# Fitting a nanobody to a bacterial DNA-binding protein

Burying a nonpolar side chain is usually favorable, whereas burying a charge is costly unless it finds a partner. The site studied here, on a DNA-binding protein from Betaproteobacteria, posed both problems, because its largely helical surface mixed nonpolar and charged residues.

Target, possibly a single domain of the protein: MDALRIATKAVEIYAARHPRPPHVTITQAAEMLGRSRGTVSTMLDRYKIRLNACGQIPIECVDRLLAASD

Starting nanobody: QVQLQESGGGLVQAGGSLRLSCAASGRTRGTYTFGWFRQAPGTEREFVAAIGRWFGGTYYADSVKGRFTISIDKAKNTVYLQMNSLKPEDTAVYYCAAASSPSGGEEFDYWGQGTQVTVSS

Residues are numbered sequentially along each chain, not by an antibody scheme. All structures and effects on binding came from computation rather than experiment. Each trial made replacements in the best nanobody so far, the incumbent, and was compared with it.

## Trial 1: Phe55→Tyr/Gly105→Leu

Phe55, in CDR2, lay against target Arg20, Pro21, Val24 and Ile59; Gly105, in CDR3, had no lasting contact. Introduced into the binder, the pair severely compromised predicted affinity. No reliable binding mode emerged. A hydroxyl may have suited that mostly nonpolar patch poorly, but the leucine could also have been responsible.

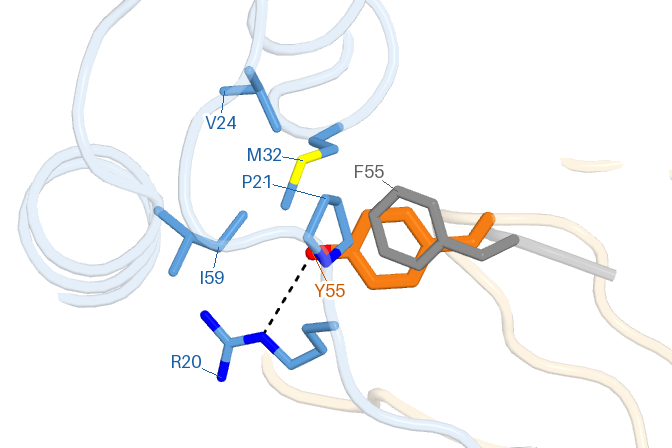
Phe55→Tyr near target Pro21, Val24 and Ile59, with the old side chain gray, the new one orange and target residues blue. Here and below, any dashes link polar atoms that lie close in one sampled model; some don't hold up in repeat predictions, and the text doesn't count them.

## Trial 2: Ala50→Glu/Pro102→Leu

Ala50, in CDR2, touched target Tyr14. Pro102, in CDR3, met target Asp63 and Arg20, forming a backbone hydrogen bond to the latter. Replacing both brought a steep decline in predicted binding. The complex could not be modelled reliably, perhaps because a charge was buried or the loop lost proline's rigidity.

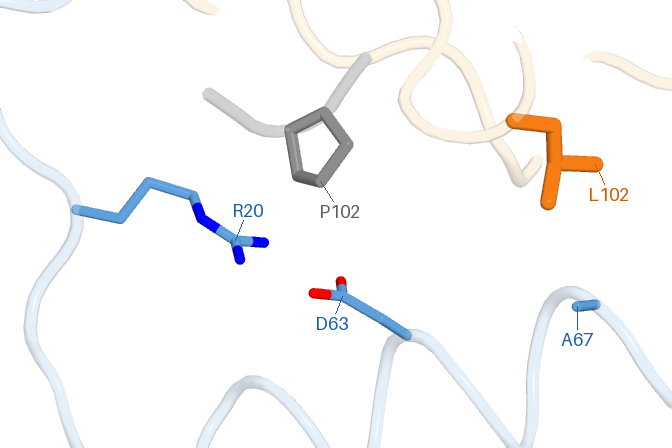
Pro102→Leu, laid onto the earlier pose, near target Arg20, Asp63 and Ala67.

## Trial 3: Arg29→His/Gly57→Thr

Arg29, in CDR1, hydrogen-bonded to the backbone of target Glu31 and touched Leu33 and Gly34. The backbone of Gly57, in CDR2, hydrogen-bonded to target Tyr14. These replacements were expected to weaken the complex greatly. The binder's placement became uncertain, and their effects could not be separated.

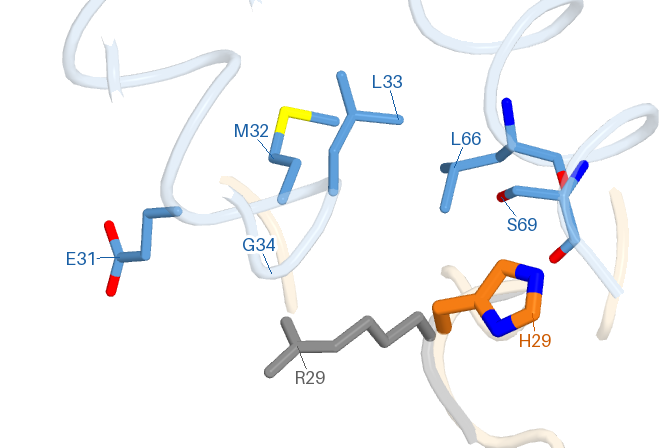
Arg29→His, laid onto the earlier pose, near target Glu31, Leu33 and Gly34.

## Trial 4: Gly57→Ile

Gly57, with its bond to target Tyr14, was now replaced alone. Isoleucine made for a far worse predicted binder, with no dependable orientation. Glycine takes little room and permits unusual backbone angles, and the bond probably relied on one of these properties.

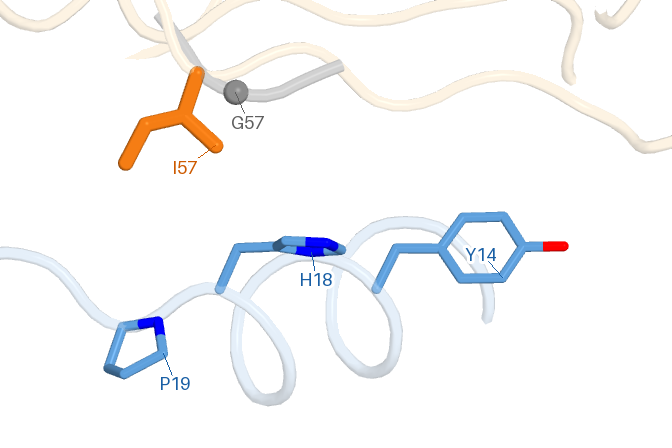
Gly57→Ile near target Tyr14, His18 and Pro19.

## Trial 5: Phe108→Leu

Phe108, in CDR3, covered Ala7 and Val11 on a target helix. Owing to its replacement by leucine, the modelled complex weakened. No trustworthy structure resulted. Although nonpolar, leucine probably covered these small side chains less well than a broad ring.

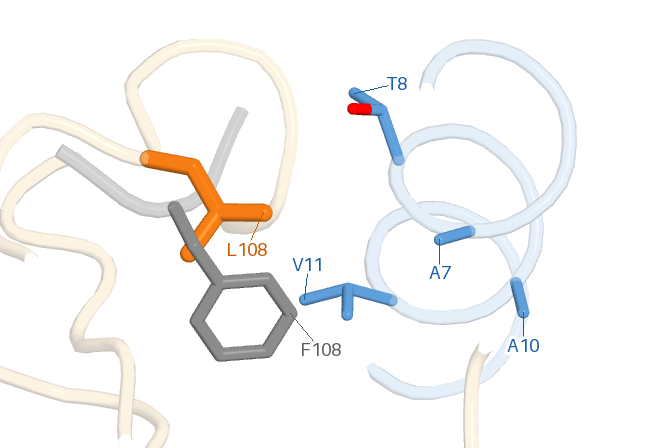
Phe108→Leu near target Ala7, Ala10 and Val11.

## Trial 6: Tyr32→Phe/Ser101→Arg

Tyr32, in CDR1, hydrogen-bonded to target Asp63, while Ser101, in CDR3, had no regular partner. Together, the replacements improved predicted affinity, and this design became the incumbent. Phe32 nestled against target Arg20, Met32 and Leu66; Arg101 made no consistent contact. Nonpolar burial may have outweighed the lost hydrogen bond, though neither replacement was tested alone.

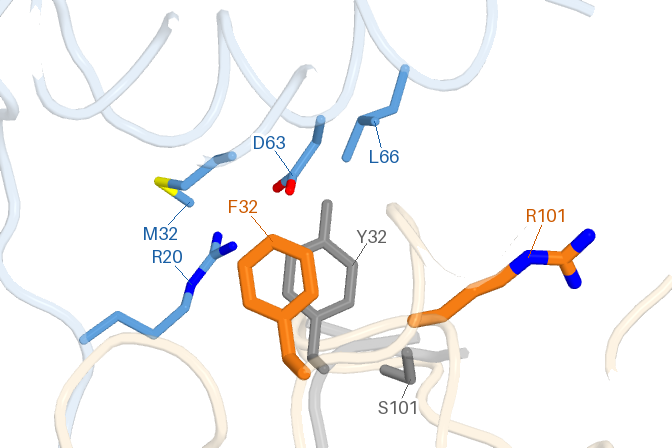
Tyr32→Phe/Ser101→Arg near target Arg20, Met32, Asp63 and Leu66.

## Trial 7: Arg29→Leu/Ile51→Trp

Arg29 rested on target Leu33 and Gly34, and Ile51, in CDR2, grazed target Tyr14. Introducing leucine and tryptophan produced a sharp drop in computed binding. No convincing arrangement was found. Either the loss of arginine's reach and charge or crowding by tryptophan could have explained it.

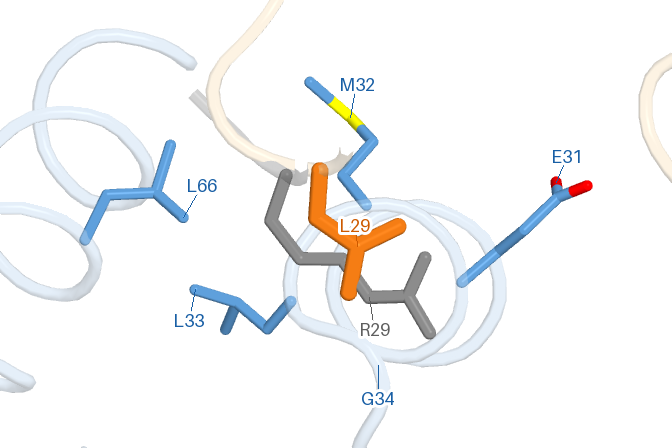
Arg29→Leu, laid onto the earlier pose, near target Glu31, Leu33 and Gly34.

## Trial 8: Gly30→His

Gly30, in CDR1, only brushed target Leu66. Histidine was expected to strengthen the complex, and it was carried forward. Its ring lay against Leu66, probably supplying surface that glycine lacked. Elsewhere, binder Ala50 regained contact with target Tyr14, and binder Arg29 left target Leu33.

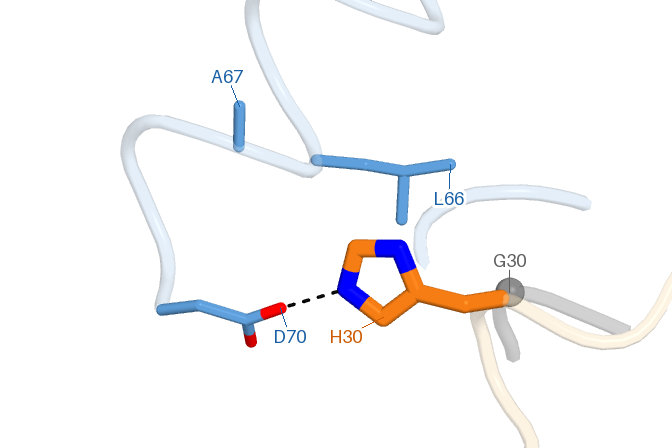
Gly30→His near target Leu66, Ala67 and Asp70.

## Trial 9: Arg29→Lys/Arg101→Lys

In the new incumbent, Arg29 touched target Leu66, and Arg101 lay against target Arg20 despite their like charges. The two lysines made for a worse predicted binder. Lys29 sat near the positive target Arg35, and Lys101 had no stable contact. Charge alone was evidently insufficient; arginine's flat guanidinium group may have mattered at either position.

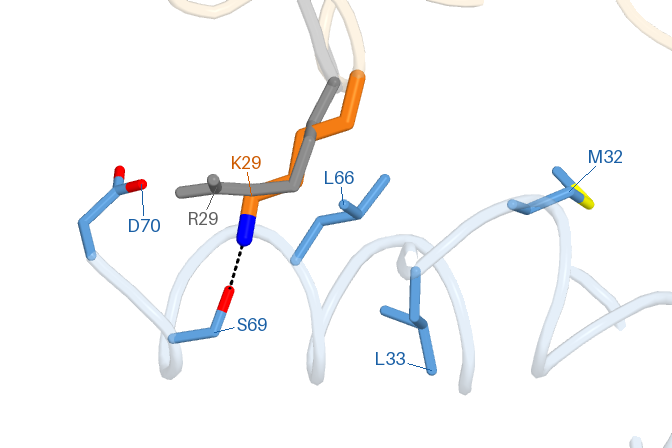
Arg29→Lys near target Leu33, Leu66 and Asp70.

## Trial 10: Phe108→Pro

Phe108 still covered target Ala7 and Val11. With proline in its place, the predicted complex weakened greatly and had no well-defined geometry. Like leucine, proline removed the aromatic ring, and it may also have distorted CDR3.

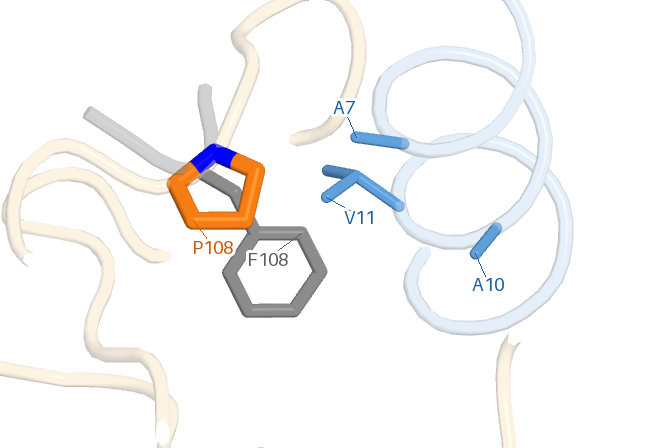
Phe108→Pro near target Ala7, Ala10 and Val11.

## Trial 11: Phe32→Glu/Gly57→His

Phe32 contacted target Arg20, Met32 and Leu66, while Gly57 retained its bond to target Tyr14. The pair gave a badly compromised predicted affinity, without a credible binding mode. Either a carboxylate beside nonpolar residues or a side chain at position 57 might have sufficed.

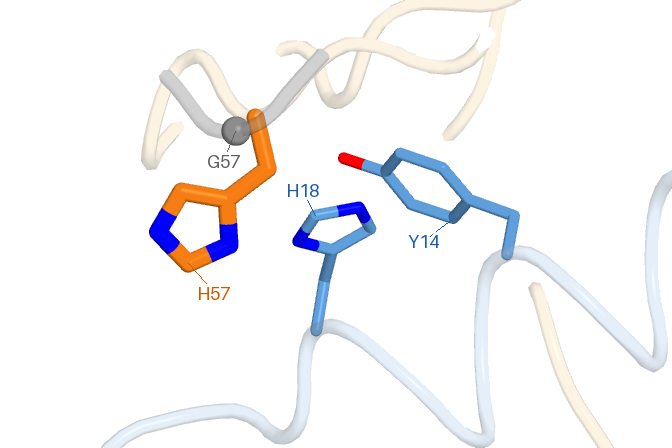
Gly57→His near target Tyr14 and His18.

## Trial 12: Gly52→Ser/Phe55→Tyr

Gly52, in CDR2, made a backbone hydrogen bond to target Tyr14, and Phe55 sat among target Pro21, Val24, Met32 and Ile59. Replacing both brought a large decline in modelled binding. The binder could not be placed reliably. Each replacement added a hydroxyl where space may have been tight.

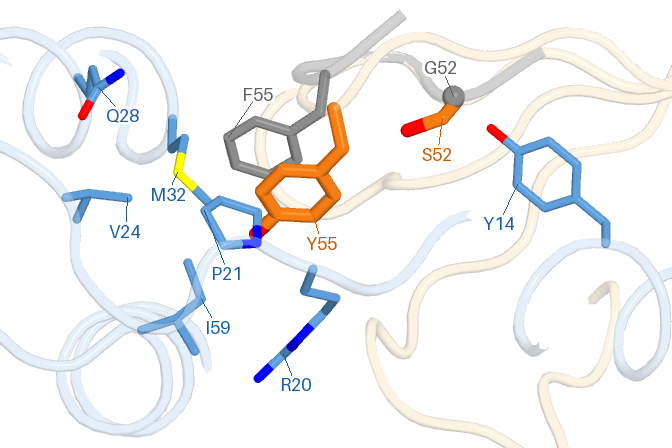
Gly52→Ser/Phe55→Tyr near target Tyr14, Pro21, Val24, Met32 and Ile59.

## Trial 13: Phe32→Ile

Phe32, against target Arg20, Met32 and Leu66, was replaced alone. Isoleucine was expected to weaken the complex. It kept no lasting contact, suggesting that the shorter, branched side chain could not reach as the ring had. Binder Lys74 gained contact with target Glu31, while binder Ala50 lost target Tyr14.

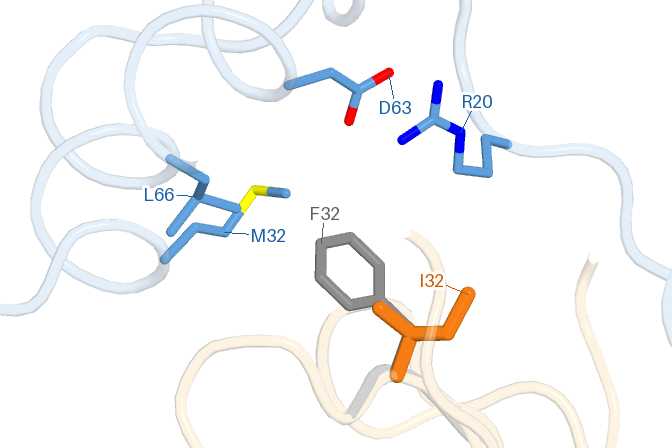
Phe32→Ile near target Arg20, Met32, Asp63 and Leu66.

## Trial 14: Phe55→Tyr/Thr58→Trp

Phe55 occupied its nonpolar patch, and Thr58, also in CDR2, formed a backbone hydrogen bond to target His18. The replacements made for a much worse predicted binder, whose position was unresolved. Tyr55 had now appeared in three heavy losses, which implicated it, although it was never isolated.

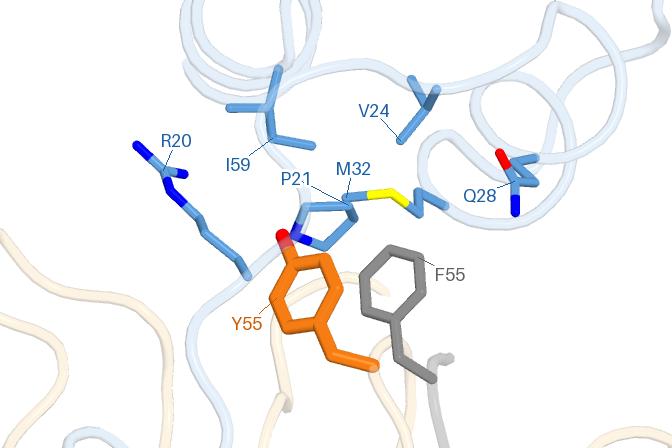
Phe55→Tyr near target Pro21, Val24, Met32 and Ile59.

## Trial 15: Tyr59→Leu/Pro102→Arg

Tyr59, in CDR2, touched target Ile13 and Arg17; Pro102 no longer had a consistent partner. Owing to these replacements, the predicted complex strengthened, and both entered the incumbent. Leu59 contacted target Ile13 and Tyr14, while Arg102 found no steady partner. Leucine may have fitted that helical face better, but an indirect contribution from arginine remained possible.

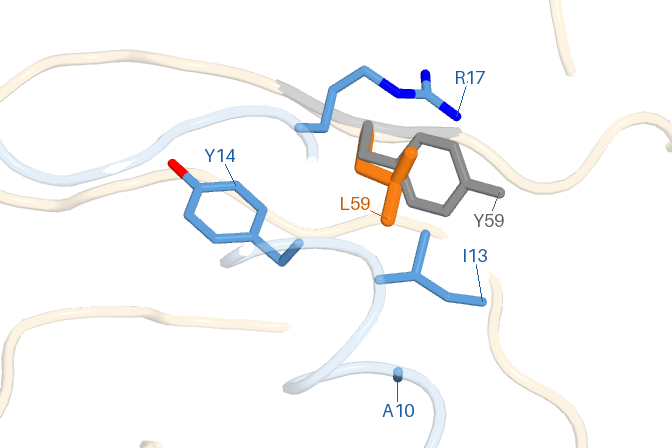
Tyr59→Leu near target Ile13, Tyr14 and Arg17.

## Trial 16: Arg27→Lys/Phe55→Asn

Arg27, in CDR1, only skimmed target Asp70, and Phe55 met target Pro21, Val24, Met32 and Ile59. With both replaced, predicted affinity was greatly compromised. Lys27 formed a salt bridge with Asp70, Asn55 hydrogen-bonded to target Tyr14, and binder Trp54 gained contact with Pro21. These gains apparently could not repay the lost burial of the phenyl ring.

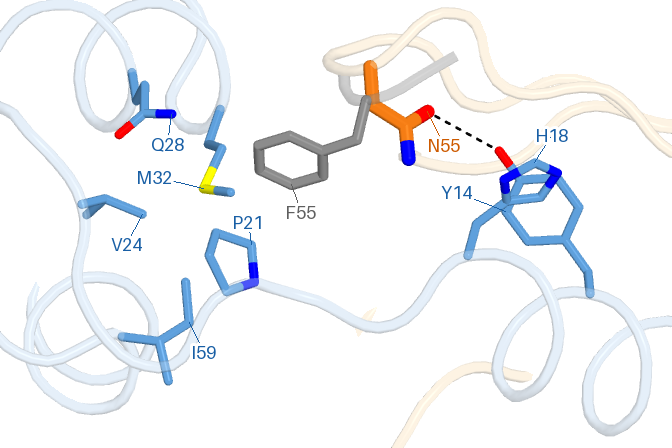
Phe55→Asn near target Tyr14, Pro21, Val24, Met32 and Ile59.

## Trial 17: Phe55→Val

Phe55, on the same patch, was replaced alone. Introducing valine brought a steep fall in predicted binding, and no secure arrangement remained. Together with the tyrosine and asparagine variants, this suggested a need for a side chain both large and wholly nonpolar.

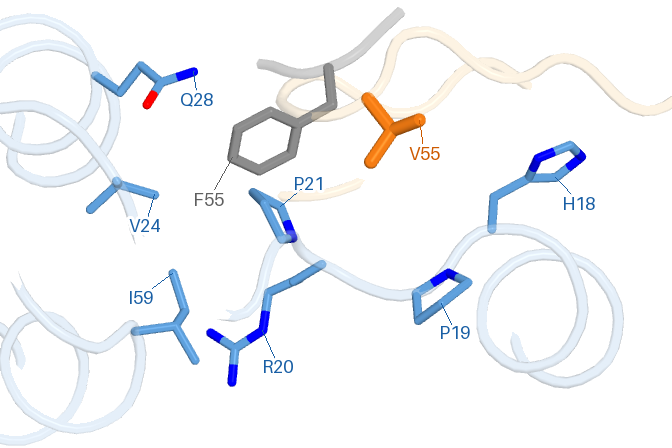
Phe55→Val near target Pro21, Val24 and Ile59.

## Trial 18: Arg101→Glu

Arg101 lay against target Arg20 and now formed a salt bridge with target Asp63. Glutamate was expected to weaken the complex greatly. No reliable structure emerged. Although it might have paired with Arg20, repulsion from Asp63 and the loss of arginine's length probably dominated.

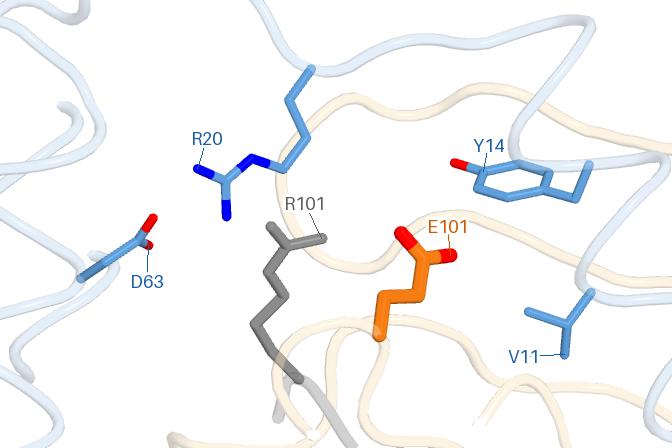
Arg101→Glu near target Arg20 and Asp63.

## The resulting design

The best design came from trial 15 and carried Gly30→His/Tyr32→Phe/Tyr59→Leu/Ser101→Arg/Pro102→Arg. It was predicted to bind far better than the starting nanobody, with a confidently modelled interface.

Its sequence: QVQLQESGGGLVQAGGSLRLSCAASGRTRHTFTFGWFRQAPGTEREFVAAIGRWFGGTLYADSVKGRFTISIDKAKNTVYLQMNSLKPEDTAVYYCAAASRRSGGEEFDYWGQGTQVTVSS

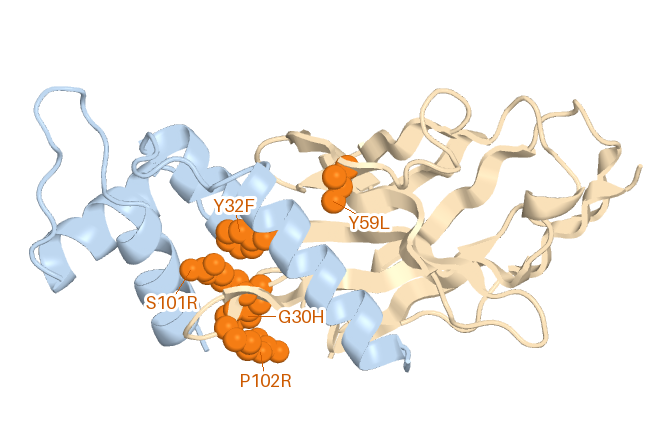
The whole final complex, with the target pale blue, the binder pale orange and side chains that differ from the start as orange spheres.

## What the target wants from a binder

The predictions favored phenylalanine at three binder positions: 55 against target Pro21, Val24, Met32 and Ile59; 108 over target Ala7 and Val11; and 32 against target Met32 and Leu66. Binder His30 added coverage of Leu66. Framework Phe37, Phe47 and Trp111 lay along the target helix bearing Ala7 and Ala10, but were never varied.

Around target Tyr14, the favored design kept Ala50 and the backbone bonds of Gly52 and Gly57, with nonpolar Leu59 alongside. Of these, only Gly57 was tested alone. The design also met the target's acids with positive side chains: Arg101 at Asp63, Arg29 at Asp70 and the untested Lys74 at Glu31.

The predictions disfavored smaller aliphatic substitutes for the three phenylalanines, a side chain at position 57 and a negative charge at 101. Less certainly, because these changes always came paired with others, they disfavored polar groups at 55 and the loss of Arg29.